The binder covers a helical face of the phosphate-specific transport system accessory protein PhoU, where aromatic and aliphatic side chains lie between charged ones. All structures and effects on binding described here are predicted by computation rather than measured.

The target sequence is: MTVRVSFDKALVALQHDILKTASLVEKAIYDSVQALVKQDMAAAAQVIMGDDMIDNLCLEIEDRCIKLIATQQPMARDLRIAITGIKILVSLERMGDHCVDIARATMCLSGLLPIVKTLEDIQLMANLARQMVKEGLDAYVNSDVERAREMCAKDDEVDYIFAKIFRDLLAVMTADSKAVVQSAYLLYVSRYLERIADQATNVGEAVIYLVTGERGELN

The starting design, a 64-residue minibinder, is: MSEEAYNKVKDLSEKAYRAIEEEDEAGLLYYLIQLLKVSIKYGLTSEEIFDIAYPIMKGKLSDR

The binder's first helix meets target Tyr188, Arg191 and Arg195, its second runs from target Met173 to Tyr188, and its third crosses target Phe162, Phe166 and Leu170. Each mutant is made from and compared with the template, meaning the best design so far.

Leu29Ala, in the second helix, is expected to reduce affinity. The leucine rests against target Val180 and Val181, whereas alanine only grazes Val180 and Ala184. A methyl group is probably too short to cover this nonpolar patch, and leucine stays.

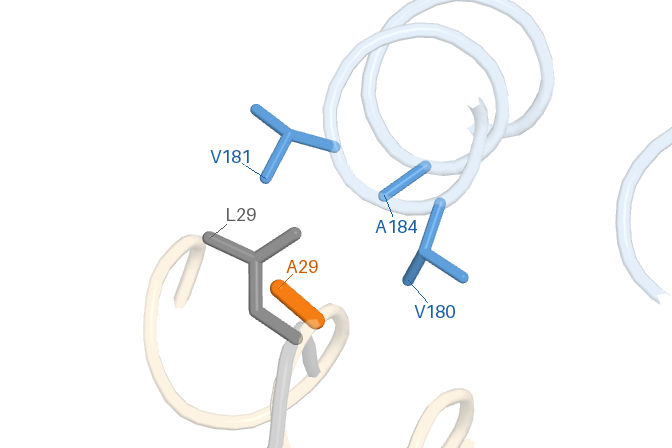
Leu29Ala beside target Val180, Val181 and Ala184, with the old side chain gray, the new one orange and target residues blue. Here and below, any dashes link polar atoms that lie close in one sampled model; some don't hold up in repeat predictions, and the text doesn't count them.

Gly59Arg, in the third helix, is expected to enhance affinity. Glycine has no stable partner, but the arginine makes a backbone hydrogen bond with target Arg191. Binder Met57 does likewise, and binder Lys60 forms salt bridges with target Asp155 and Asp159, so the benefit may come from the whole segment settling against PhoU. This mutant becomes the template.

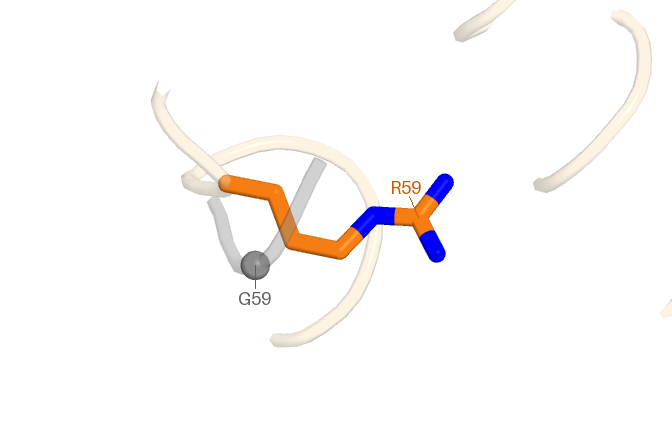
Gly59Arg, with no target residue close enough to draw.

Together, Tyr17Phe and Ser39Ala are predicted to enhance affinity. In the first helix, a tyrosine that brushes target Arg191 becomes a phenylalanine lying against target Phe166. In the second, position 39 gives up a marginal contact with target Thr174. Aromatic packing is a plausible cause, but neither substitution is tested alone. Both are carried forward.

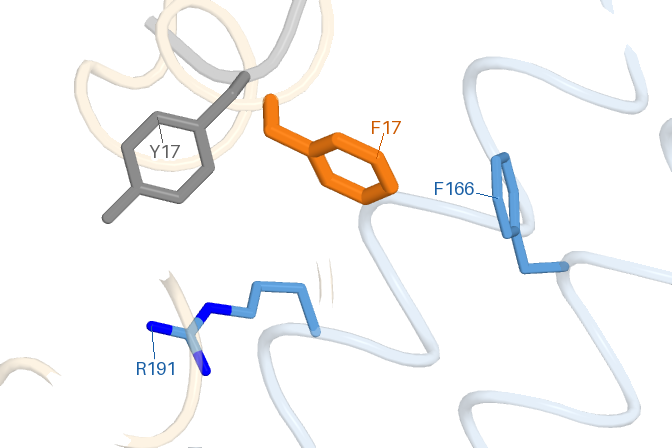
Tyr17Phe with target Phe166 and Arg191.

Combining Phe17Leu with Phe50Asp is expected to reduce affinity sharply. Both template rings touch target Phe166, and binder Phe50 also covers target Arg167 and Leu170. The mutant cannot be placed reliably on PhoU, perhaps because it removes both rings and brings a charge to a largely nonpolar patch. The phenylalanines stay.

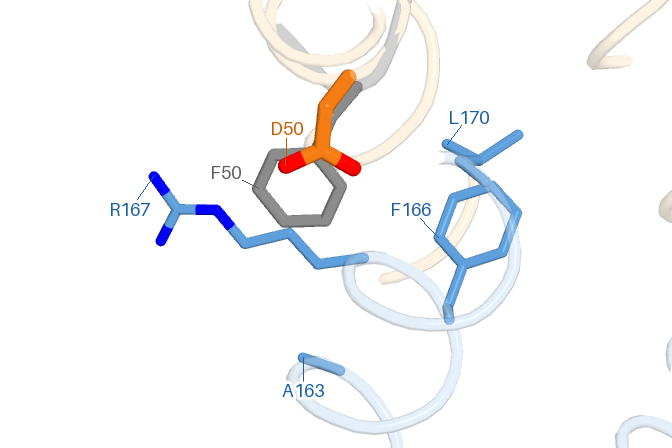
Phe50Asp, laid onto the template's pose, with target Ala163, Phe166, Arg167 and Leu170.

Lys60Phe, late in the third helix, is expected to enhance affinity. The lysine no longer holds a steady contact in this template, while phenylalanine makes a backbone hydrogen bond with target Arg191. Binder Phe17 also reaches target Phe162, and binder Arg64 bonds to target Asn202. The new ring has no evident packing partner, so its effect may be indirect. It joins the template.

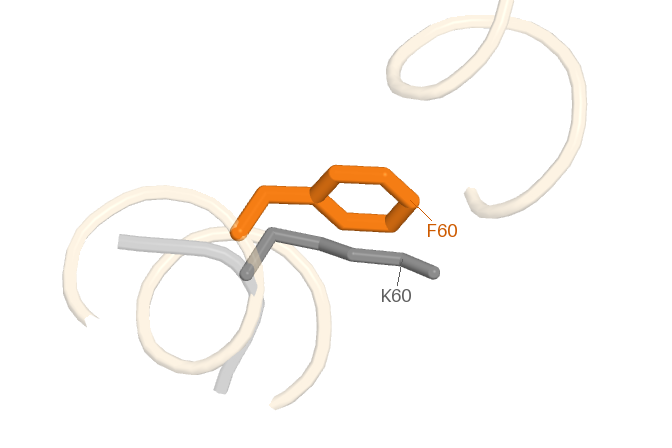
Lys60Phe, with no target residue within drawing range.

With Leu61Ile, predicted affinity stays about the same. Leucine sits among target Asp159, Phe162, Arg191 and Glu194, and its isomer keeps all but Arg191. The site appears to tolerate the different branching, and the template keeps leucine.

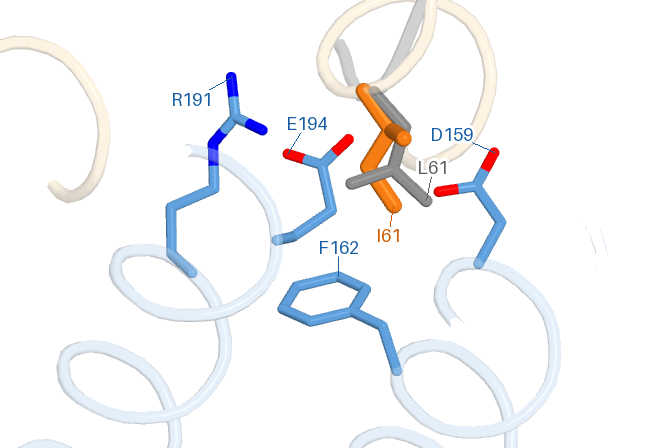
Leu61Ile among target Asp159, Phe162, Arg191 and Glu194.

Glu25Lys with Arg64Asn is expected to leave affinity much as it is. Position 25, at the start of the second helix, trades its hydrogen bond and packing with target Tyr185 for a salt bridge to target Asp101, while the binder's last residue lets go of target Asn202. The binder shifts, bringing its Leu29 onto target Tyr185 and Tyr188 and its Phe17 off target Phe162 and Phe166. Gains and losses may cancel, and neither substitution is kept.

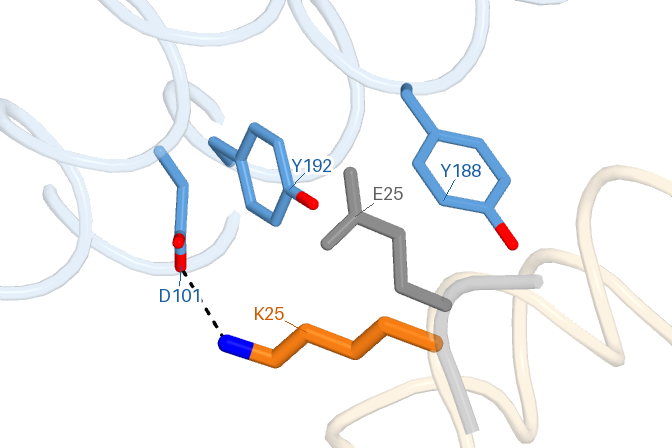
Glu25Lys with target Asp101, Tyr188 and Tyr192, the old binder laid onto the new pose.

For Glu47Asp, in the third helix, little change in affinity is expected. The shorter acid loses the salt bridge to target Arg167 and hardly reaches that residue, which suggests that the ion pair contributes little. The template is unchanged.

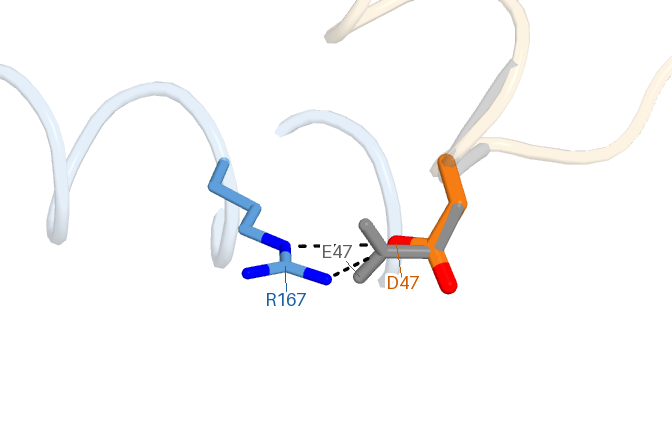
Glu47Asp beside target Arg167.

The pair Glu25Pro and Glu47Ile is predicted to be roughly neutral for affinity. Proline leans on target Tyr188 in place of the glutamate's hydrogen bonds with Tyr185 and Tyr188, and isoleucine abandons target Arg167. Both glutamates again look replaceable, though the mutant is not adopted.

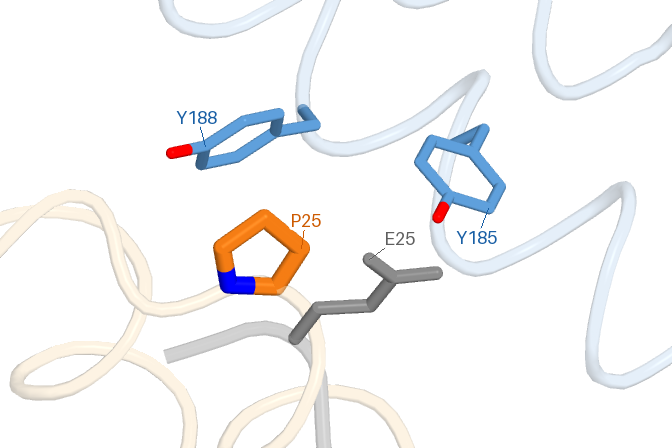
Glu25Pro with target Tyr185 and Tyr188.

Asp24Val, in the loop after the first helix, is expected to make little difference to affinity. Either residue forms a backbone hydrogen bond with target Tyr188, which probably explains why the side chain can change. Aspartate remains.

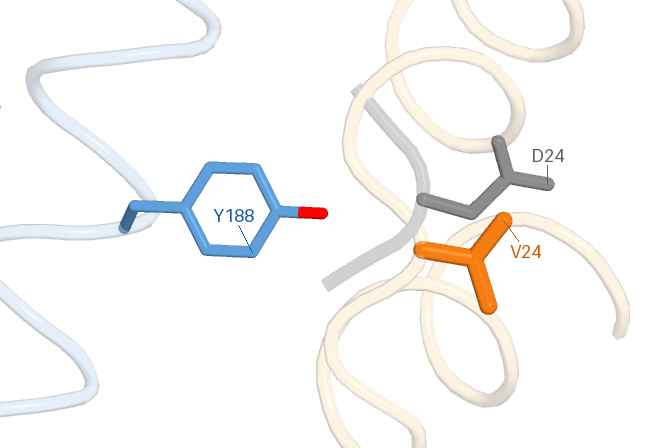
Asp24Val next to target Tyr188.

Ala53Phe, midway along the third helix, is expected to reduce affinity greatly. Alanine fits directly against target Phe166, and with phenylalanine no dependable binding arrangement emerges. There is probably no room for a ring where the helices approach so closely, so alanine is retained.

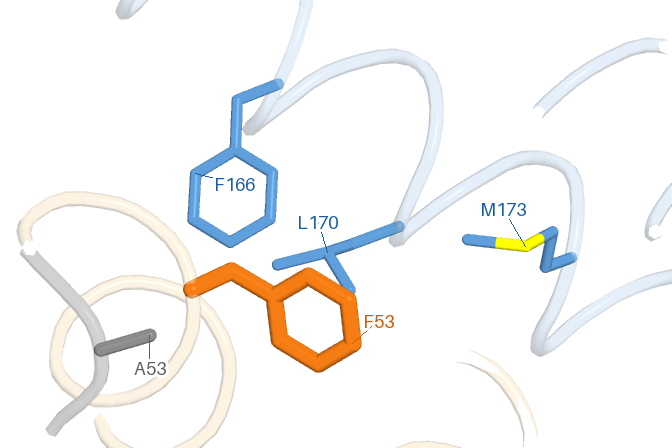
Ala53Phe, laid onto the template's pose, with target Phe166, Leu170 and Met173.

For Tyr54Arg, the prediction is a large reduction in affinity. Tyrosine only skims target Ala163 in this template, and arginine finds no lasting partner. Elsewhere, binder Ser46 loses target Thr174 and binder Arg64 gains target Asp198. These modest changes do not explain the size of the effect. Tyrosine stays.

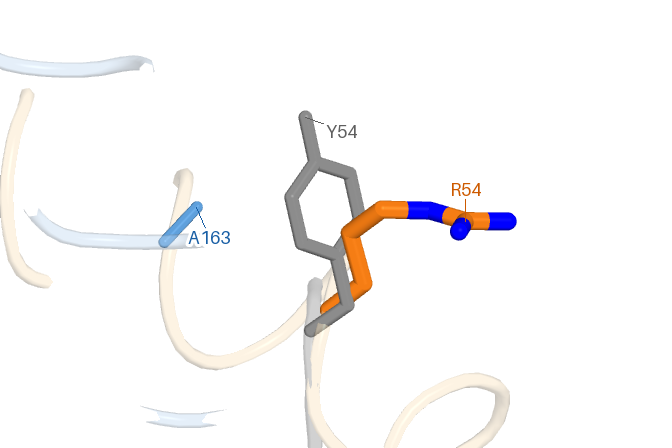
Tyr54Arg near target Ala163.

Ser46Val and Phe50Asp together are expected to reduce affinity severely. Valine keeps the serine's contacts with target Leu170 and Ala171 but loses Thr174. Aspartate leaves target Phe166 and Leu170 and forms a salt bridge with Arg167, while binder Glu47 loses its own. An ion pair seems a poor exchange for aromatic packing, although Phe50Asp is never tested alone. Neither substitution is kept.

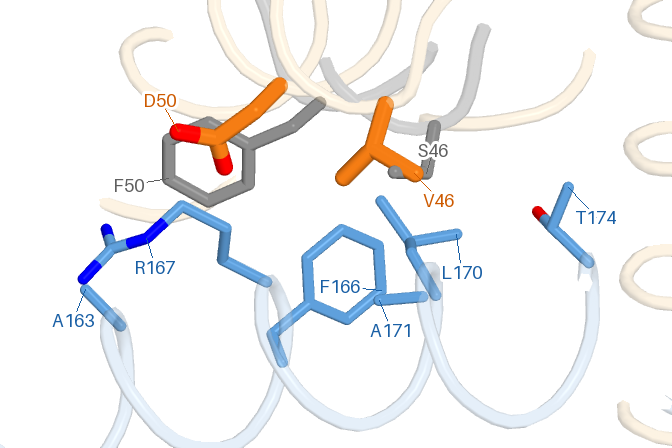
Ser46Val and Phe50Asp with target Phe166, Arg167, Leu170, Ala171 and Thr174.

When Leu32Glu accompanies Ile49Trp, expected affinity falls steeply. In the template, the leucine nestles among target Met173, Val180 and Ala184, and the isoleucine touches target Leu170. The mutant has no trustworthy modelled position on PhoU. A buried charge, an oversized ring or both could be responsible, and the template stands.

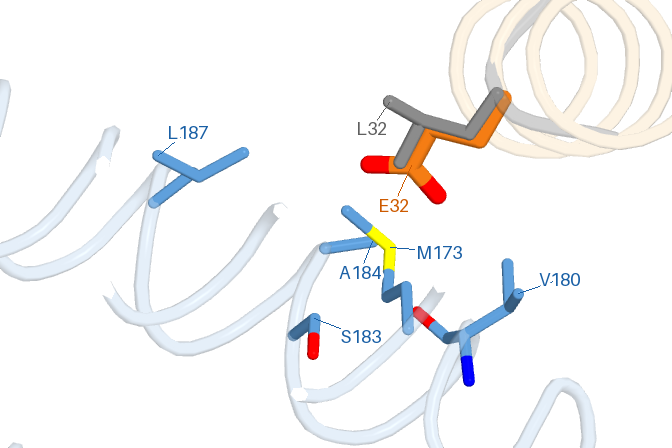
Leu32Glu, laid onto the template's pose, with target Met173, Val180, Ala184 and Leu187.

Glu23Asp with Leu61Pro is expected to reduce affinity. Loop position 23 exchanges a like-charge approach to target Asp101 for a salt bridge with target Arg195, which looks favorable. Proline, however, makes only a backbone hydrogen bond with target Arg191, giving up the leucine's packing, and binder Met57 leaves target Phe166. Lost packing or a distorted helix may outweigh the new bridge. Both are set aside.

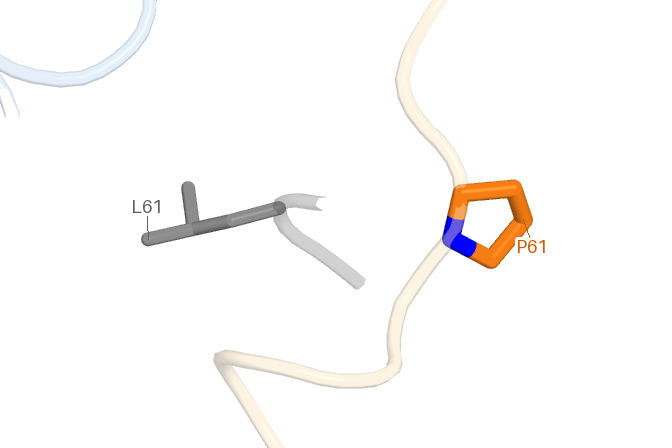
Leu61Pro, the old binder laid onto the new pose, with no target residue near enough to draw.

Leu32Phe plus Leu61Tyr is predicted to reduce affinity. Both residues leave the leucines' sites, the phenylalanine for target Leu187 and the tyrosine for target Arg195. The binder moves, and its Phe17 loses target Phe162 and Phe166. One or both rings may be too bulky for the original fit, so the leucines remain.

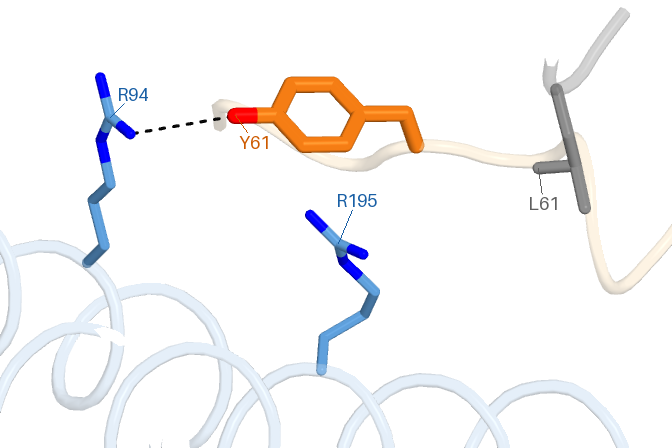
Leu61Tyr with target Arg94 and Arg195, the old binder laid onto the new pose.

Ile49Gln is expected to reduce affinity by a wide margin. Isoleucine lies against target Leu170, whereas the glutamine mutant yields no convincing complex. Taken with the earlier tryptophan, this suggests a need for a nonpolar side chain of moderate size, possibly to support the binder's own fold as well. Isoleucine is kept.

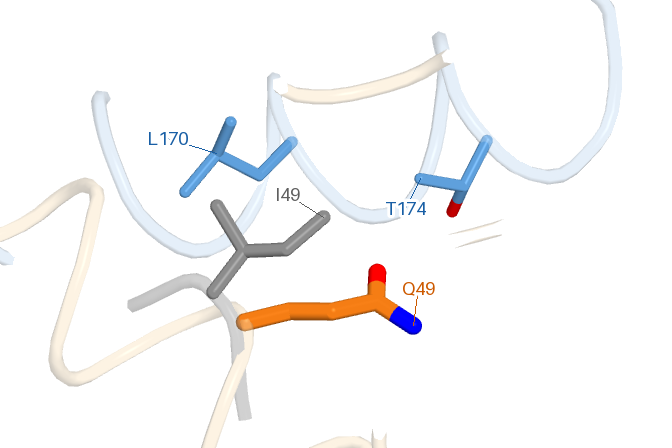
Ile49Gln, laid onto the template's pose, with target Leu170 and Thr174.

Leu61Gln leaves expected affinity essentially unchanged. Glutamine loses target Phe162 and Arg191 but stays against Asp159 and Glu194, hydrogen bonding to Glu194 and to the backbone of Asp159. Polar bonds appear to compensate for lost packing at this mixed site. The substitution is not carried forward.

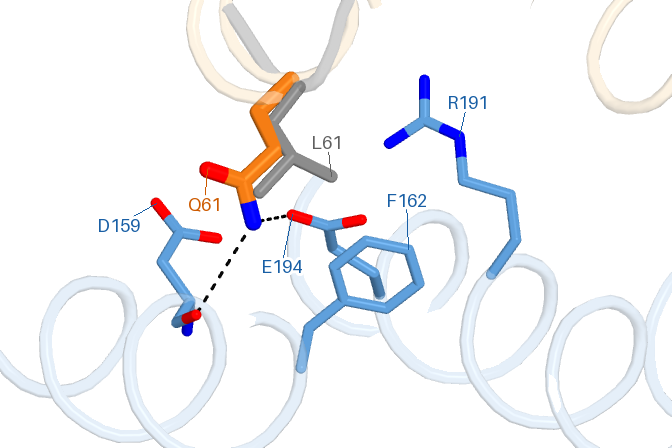
Leu61Gln among target Asp159, Phe162, Arg191 and Glu194.

The best design carries Tyr17Phe, Ser39Ala, Gly59Arg and Lys60Phe. Together they are expected to enhance affinity greatly over the start, and the interface is modelled with confidence.

Its sequence is: MSEEAYNKVKDLSEKAFRAIEEEDEAGLLYYLIQLLKVAIKYGLTSEEIFDIAYPIMKRFLSDR

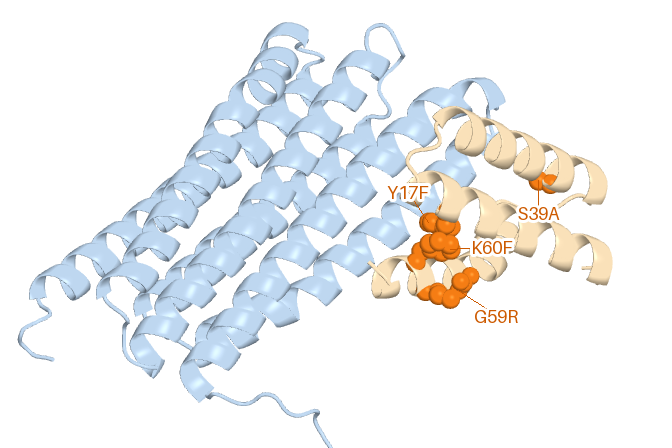
The final complex, with the target pale blue, the binder pale orange and the side chains that differ from the start as orange spheres.

The predictions favor a binder that covers PhoU's nonpolar patches with closely sized side chains. Around target Phe162, Phe166 and Leu170, that means phenylalanines at binder positions 17 and 50, a small residue at 53 and an aliphatic one at 49. Binder Tyr54 is also worth keeping, though its role is unexplained. Over target Met173, Val180, Val181 and Ala184, leucines at binder positions 29 and 32 are preferred. Near target Arg191, the models favor binder Arg59 and Phe60, apparently through backbone contacts, followed by leucine, isoleucine or glutamine at 61.

The acidic side chains at binder positions 24, 25 and 47 look open to change. The substitutions to avoid are shortening at 29, a polar residue at 49, bulk at 53 and arginine at 54. On the less direct evidence of paired substitutions, the predictions also disfavor acids at 32 or 50, rings at 32, 49 or 61, and proline at 61.